User: The target is a bacterial uracil-DNA glycosylase-like domain-containing protein: MQIRGFPPIAAPDAEILILGSMPGIASLEAGQYYAHPRNAFWPIMCALFGACPDLSYPDRVRVLARRKVAVWDVLQLCQREGSLDAAIRGEVPNDFATFFAAHPNIRHIGLNGGKAAASFRKHAAQHQPASAEAVVLPSTSPAYASLNLEAKCALWRAALMA

The starting design is an 82-residue minibinder: SSLGLTPKEEKEAEEILAEIVKIADNSKGIADKTLEEIFVKKLLLLKPRQSLFVYRKVMNHYSDSERITGTIHKAFLKVLAQ

The two are predicted to dock like this:
Amino acid sequence: MQIRGFPPIAAPDAEILILGSMPGIASLEAGQYYAHPRNAFWPIMCALFGACPDLSYPDRVRVLARRKVAVWDVLQLCQREGSLDAAIRGEVPNDFATFFAAHPNIRHIGLNGGKAAASFRKHAAQHQPASAEAVVLPSTSPAYASLNLEAKCALWRAALMA
Amino acid sequence: SSLGLTPKEEKEAEEILAEIVKIADNSKGIADKTLEEIFVKKLLLLKPRQSLFVYRKVMNHYSDSERITGTIHKAFLKVLAQ
């Protein structure tokens, strides 16, 4: 099945970029980043930036933008069987050269899990600004259950807000 | 964007990082809990910003290893709790 990623959440003055590889099925169905109800992303965004789940999605997006947080994925297009990243084929990356030029204040790139990290190294790392540091973060996926929410929040805060 | 480490602080952190990498690469036969305790001891030799430098490097270097990334997460959480 061919999948198209979302446009970025990004104001021109963004300082933090958070990347996944591609939206999951629940996110595609909702048209919203990290829509699966058990995904830790929005609870973490609440803890770090105040983009809390009791806000509507558009209001959460506005809070992230005001906090200079951008959200995107590495891939613009791919073919995927089911929800597993290992089944991804026909990858077309997003244009990171243009993105980084339009967002010169990015200083931290948070890679949401190992699959986002692998995708970034393959398709985007050559465009990473010298002024920005990338860090692999524990995945927010509900499948990654070895750390509880408080632990994920602590690690995300330390890695992104130092 | 640097963590604001001095050259001396960065050199100290790189030395600890090299030790952690060597241990991780040779960690077959080491129990996960023992490996975690070793990582805690190494990270506690460093100042907080230095330990964050090492944590980020280990996460990036071992991004395809659930065992090593899981272990350094737990170790770094203990360091943060100090």

Where does it sit?

Advisor: Binder helices 3 and 4 cover the target's E133–L137 strand, the following loop, and the helix bearing A151, L155 and A158. Residues numbered above 100 are the target's; the rest are the binder's. All structures and effects on binding are computed, not measured.

User: Would you estimate that L52E+F76H strengthens, weakens or preserves binding?

Advisor: Weakens it greatly, by this estimate. L52 originally rests against A158 and A162, and F76 against L155 and A158. The variant has no reliable placement, plausibly because polar groups suit this nonpolar patch poorly.

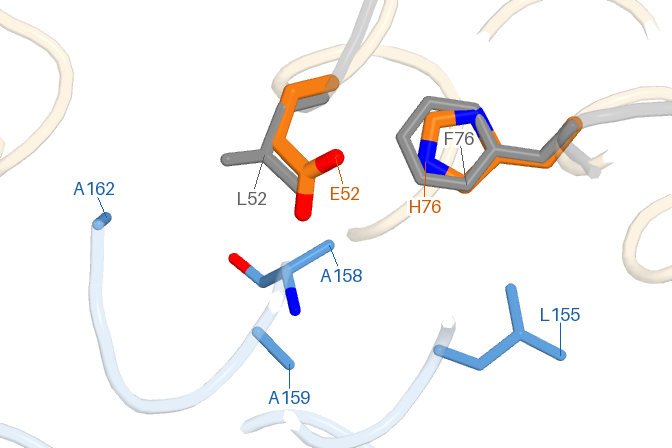
L52E+F76H near target L155, A158, A159 and A162, with old side chains gray, new ones orange and target residues blue. Each close-up shows one of several predicted models, with close polar atoms joined by dashes; the discussion ignores those that don't recur across predictions.

User: Give a verdict on N60D: tighter, looser or the same?

Advisor: Looser, as predicted. N60 hydrogen-bonds to the backbone of A134 and V136, whereas D60 only grazes R121 and V136. An amide can both donate and accept hydrogen bonds, so aspartate's lack of a donor probably breaks the pairing.

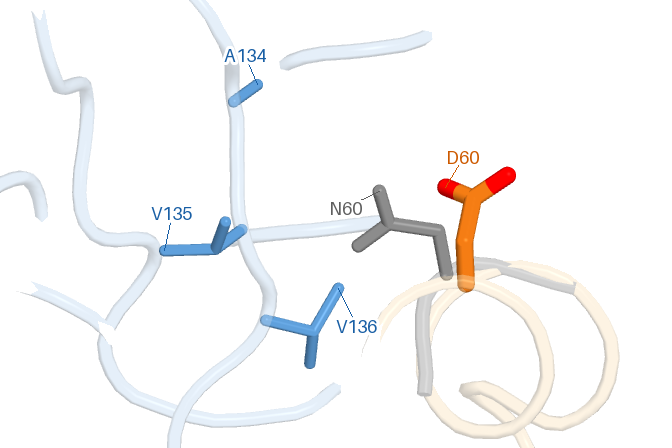
N60D beside target A134, V135 and V136.

User: What's the binding verdict on Y55H+S63A?

Advisor: Unfavorable: weaker predicted binding. Y55's packing against L155 fades with histidine, while alanine loses S63's hydrogen bond to R121 and most of its contact with V136. Either loss could be responsible.

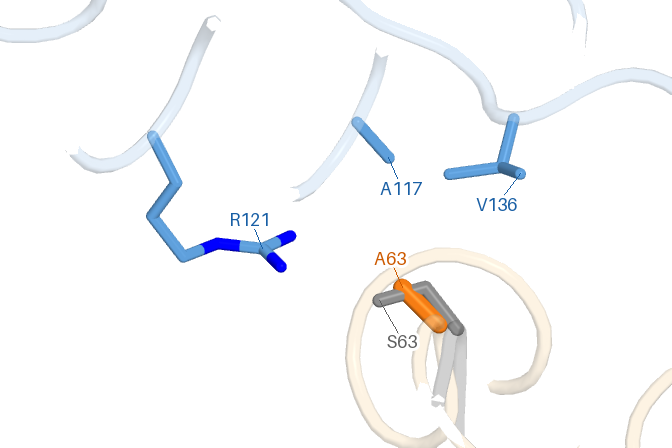
S63A beside target A117, R121 and V136.

User: Which binds more tightly, L80F or the best design so far?

Advisor: The best so far, still the starting design, by a wide predicted margin. L80 lies against A154, and phenylalanine leaves no dependable binding pose. Its rigid ring may be too bulky there.

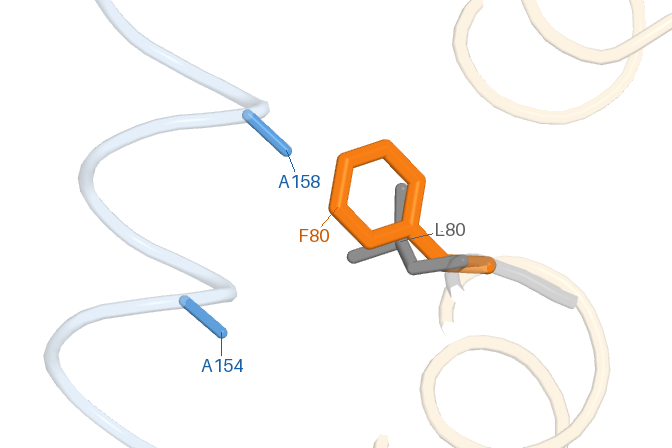
L80F beside target A154 and A158.

User: What's your estimate for S2D+L52Y+R56L+G70M?

Advisor: Much weaker computed binding, with no convincing pose. The swaps remove R56's salt bridge to E133 and hydrogen bond to the A159 backbone, and enlarge position 52 beside A158. S2 and G70 have only marginal contacts to lose, but no swap can be singled out.

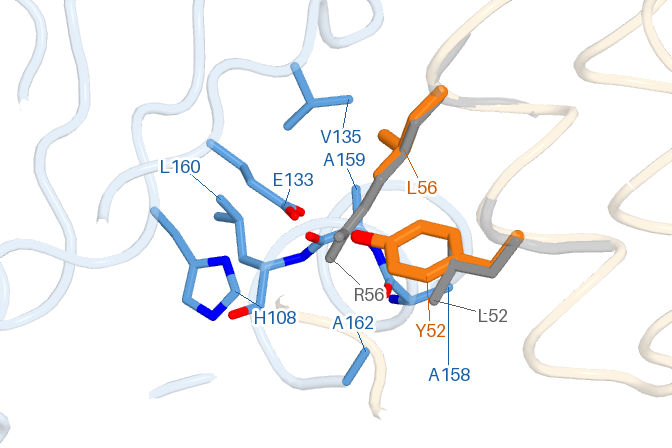
R56L and L52Y, laid onto the earlier pose, near target E133, V135, A158, A159 and A162.

User: Tighter, looser or the same with G70L?

Advisor: Tighter, by prediction, so G70L is carried forward. Glycine only brushes Y144, while leucine settles against S146 and L147. The added side chain probably fills unused space beside the target loop.

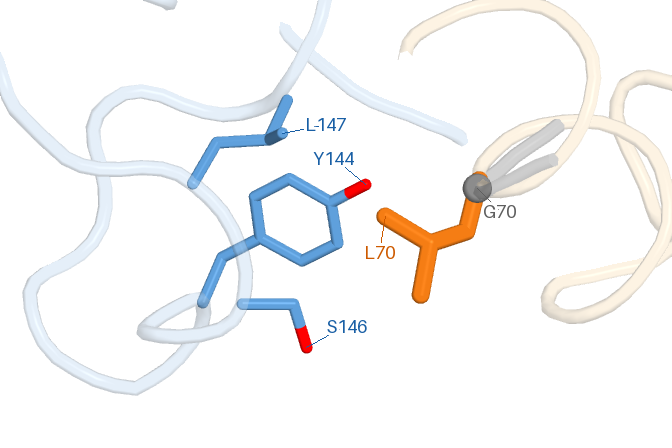
G70L beside target Y144, S146 and L147.

User: What's the verdict on L3A+R49Q+M59K+L77G?

Advisor: Very unfavorable: far weaker predicted binding, without a trustworthy pose. L3 and R49 hardly reach A162, but M59 covers V136, and L77 meets A151 and L155. Charging one nonpolar contact and replacing another with helix-destabilizing glycine are the likelier causes.

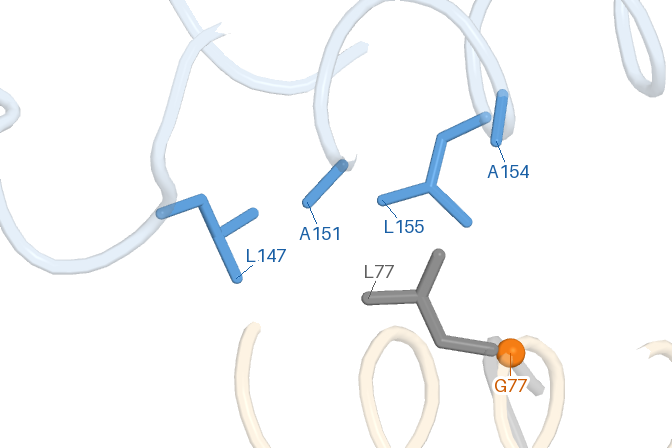
L77G, laid onto the earlier pose, near target L147, A151, A154 and L155.

User: Compare F76L with the best design so far: which binds more tightly?

Advisor: The G70L design is predicted to. L76 keeps F76's contact with L155 but loses A158, and binder L80 loses A158 too. A broad ring seems to fill this space better.

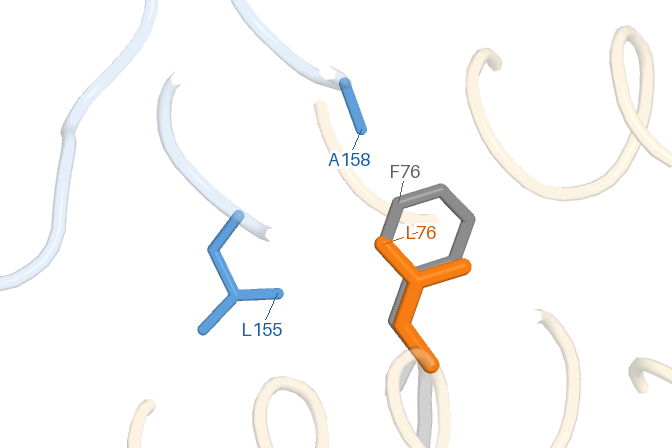
F76L beside target L155 and A158.

User: Does Y55G+L70A strengthen, weaken or preserve binding?

Advisor: Weakens it sharply, by this estimate. Position 55 lets go of L155, position 70 of S146 and L147, and M59 of V136. New hydrogen bonds, from R56 to the A158 backbone and H73 to Y144, apparently cannot replace that packing.

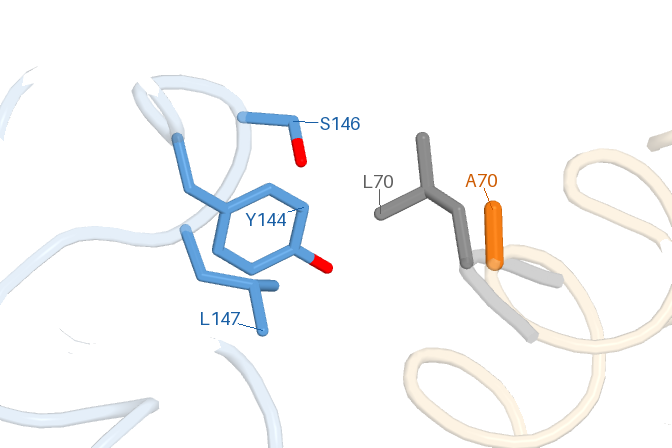
L70A beside target Y144, S146 and L147.

User: Tighter, looser or the same for R56K+S63E+L70E+L77D?

Advisor: Far looser in the prediction, with no credible placement. The partners of E133 and R121 both change, and two packing leucines become acids. Burying aspartate against A151 and L155 is probably costly, though its effect isn't isolated.

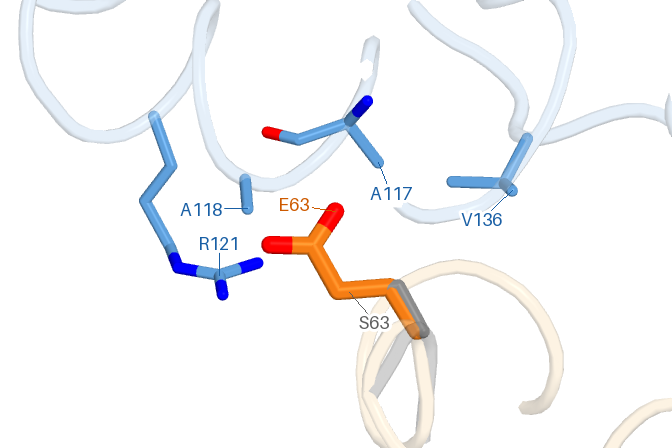
S63E, laid onto the earlier pose, near target A117, A118, R121 and V136.

User: What's the binding verdict on L52M?

Advisor: Unfavorable: weaker modelled binding. In the best design so far, L52 only skims A158, A159 and A162, while methionine sits more closely against the first two. The contacts don't explain the decline.

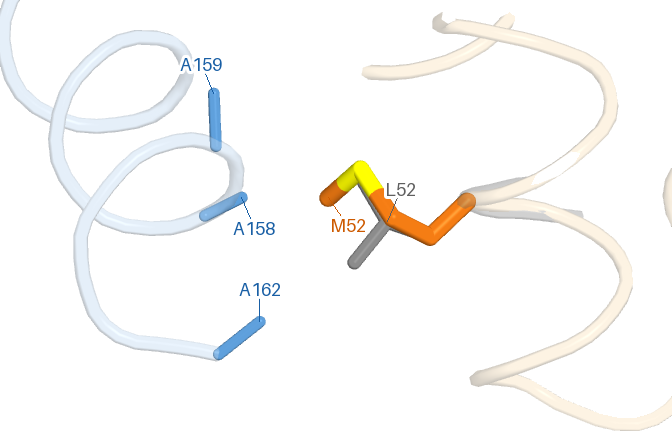
L52M beside target A158, A159 and A162.

User: Which binds more tightly, E15A+H73S or the best design so far?

Advisor: The variant, by a large predicted margin, and both swaps are kept. H73 presses against P138, L147 and L155; serine scarcely reaches them, while M59 gains packing with L137 and P138. A smaller residue may let the binder seat better. Position 15 has no steady target contact either way, but alanine could help by stabilizing helix 1.

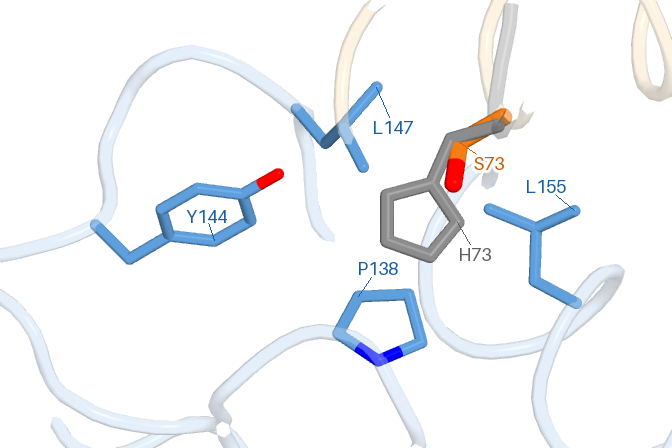
H73S beside target P138, Y144, L147 and L155.

User: Would you expect F76Y to strengthen, weaken or preserve binding?

Advisor: Preserve it, by this estimate, so the best design so far keeps F76. Both rings lie against L155 and A158, and the extra hydroxyl appears tolerated without adding anything.

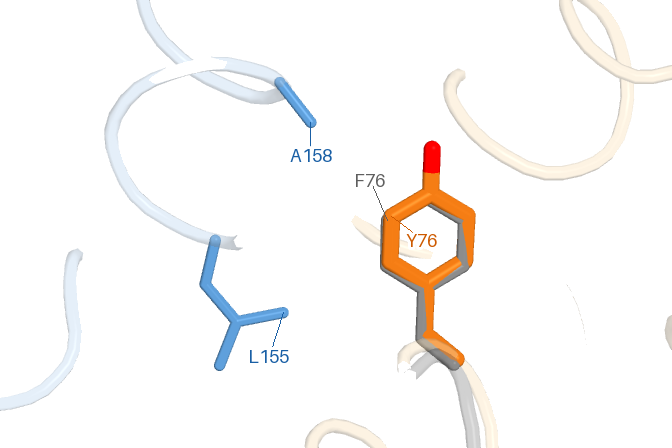
F76Y beside target L155 and A158.

User: Give a verdict on K28A+R56M+L70D+F76Y.

Advisor: Tighter, as modelled, and all four are carried forward. M56 gives up the E133 salt bridge but stays against V135. D70 trades leucine's packing for hydrogen bonds to Y144 and S146 and close contact with Y144, while binder K74 now hydrogen-bonds to S146 and leans on L147. This polar network plausibly suits the loop's hydroxyl groups. Position 28 makes no steady contact and F76Y alone looks neutral, but no single swap can take the credit.

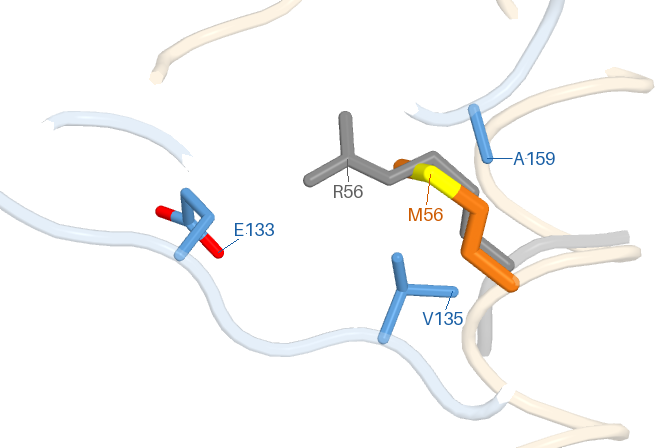
R56M beside target E133, V135 and A159.

User: What's the verdict on S1A+M56Y?

Advisor: Unfavorable: weaker expected binding. Position 1 still meets E133. Y56 retains V135 and adds packing with A159 and hydrogen bonds to the backbone of A158 and A159, so the contacts leave this result unexplained.

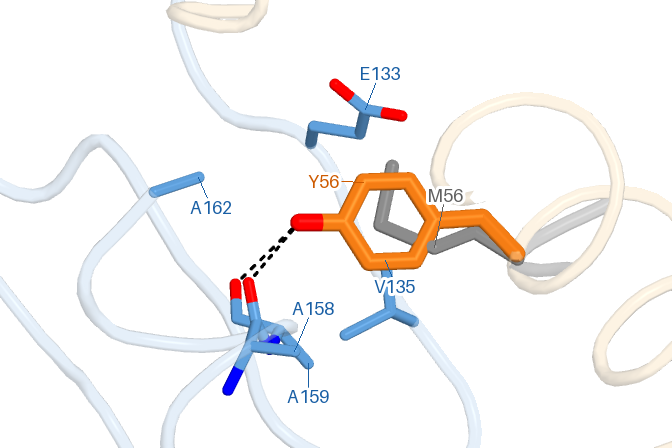
M56Y beside target E133, V135, A158, A159 and A162.

User: How does L3S+E19K+R67K+S73N compare with the best design so far?

Advisor: They look equivalent in predicted binding, so nothing is adopted. N73 hydrogen-bonds to Y144 and fits against L147 and L155, and L77 gains L147. However, M59 loses P138 and K74 its bond to S146, so gains and losses may cancel. The other swapped positions make little or no contact.

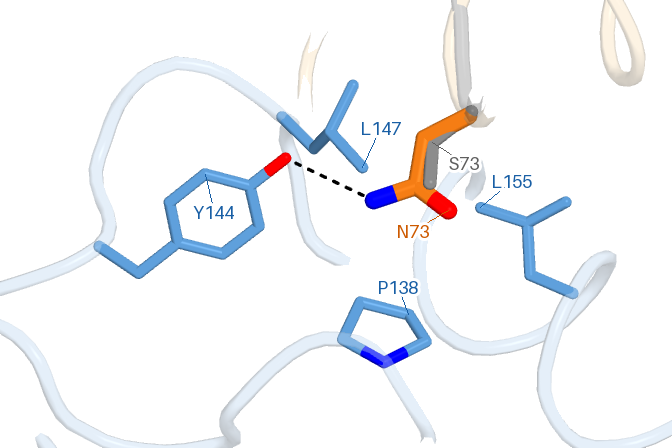
S73N beside target P138, Y144, L147 and L155.

User: What's your estimate for L52A+N60R?

Advisor: Greatly weakened binding, by this estimate. Alanine loses L52's contact with A158. R60 still hydrogen-bonds to the A134 backbone but merely rests against V136. As with N60D, breaking the paired bonds probably hurts, though L52A may share the blame.

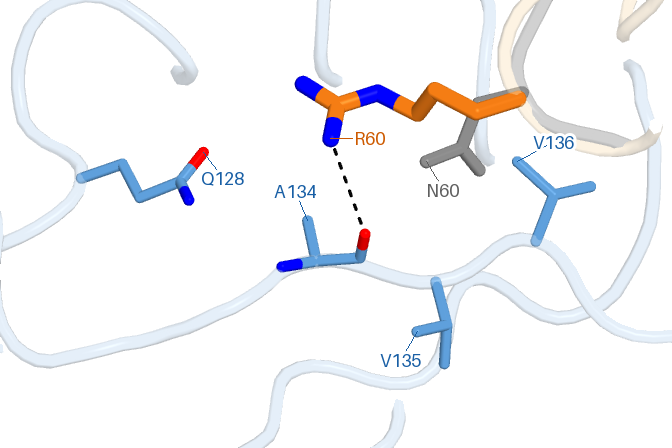
N60R beside target Q128, A134, V135 and V136.

User: Tighter, looser or the same with L3Y+L52F+K74T+L80V?

Advisor: Much looser, by prediction. T74 loses the S146 hydrogen bond and most contact with L147, V80 falls short of A154, and M59 loses P138. These losses may outweigh new packing of F52 with A159 and E66 with Y144. Position 3 stays peripheral.

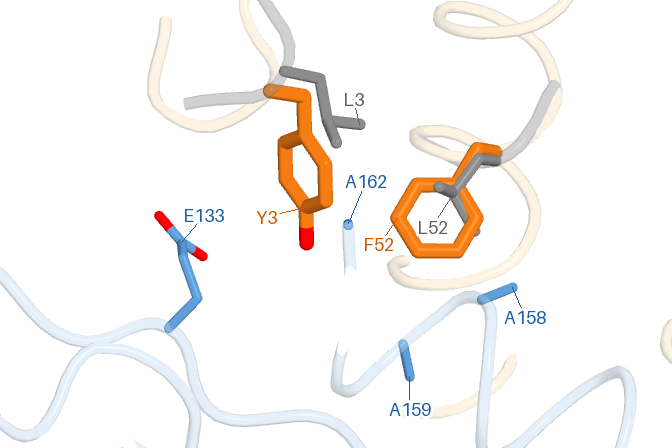
L52F and L3Y near target E133, A158, A159 and A162.

User: Which design is best overall?

Advisor: The one carrying E15A+K28A+R56M+G70D+H73S+F76Y, which has a confidently modelled interface and far stronger predicted binding than the start: SSLGLTPKEEKEAEAILAEIVKIADNSAGIADKTLEEIFVKKLLLLKPRQSLFVYMKVMNHYSDSERITDTISKAYLKVLAQ

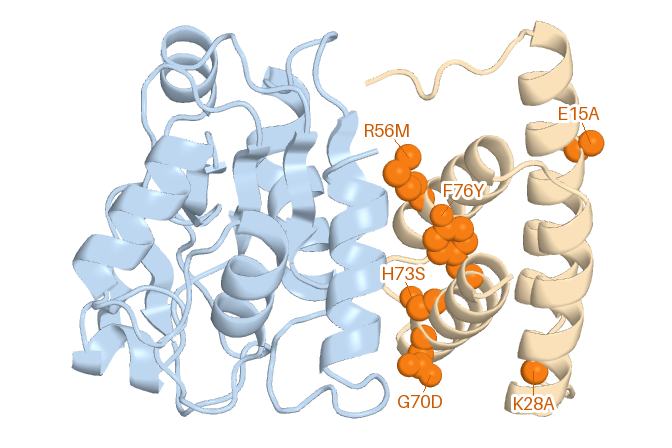
The final complex, with the target pale blue, the binder pale orange and side chains that differ from the start as orange spheres.

User: What does this target want from a binder?

Advisor: The predictions favor nonpolar packing against the target helix: leucines at 52 and 77, and large aromatic rings at 55 and 76 around L155. Along the strand, they favor methionine at 59 and asparagine at 60 for its paired backbone bonds, with S63 bonding to nearby R121. Methionine at 56 covers V135, and the E133 salt bridge appears dispensable.

At the target loop, they favor a side chain at 70 that engages it, whether leucine packing or aspartate hydrogen-bonding alongside K74, and a compact residue at 73. They disfavor aspartate at 60, methionine at 52, leucine at 76 and phenylalanine at 80. Combined swaps also suggest avoiding charge or glycine at the nonpolar contacts of helix 3 and at position 77.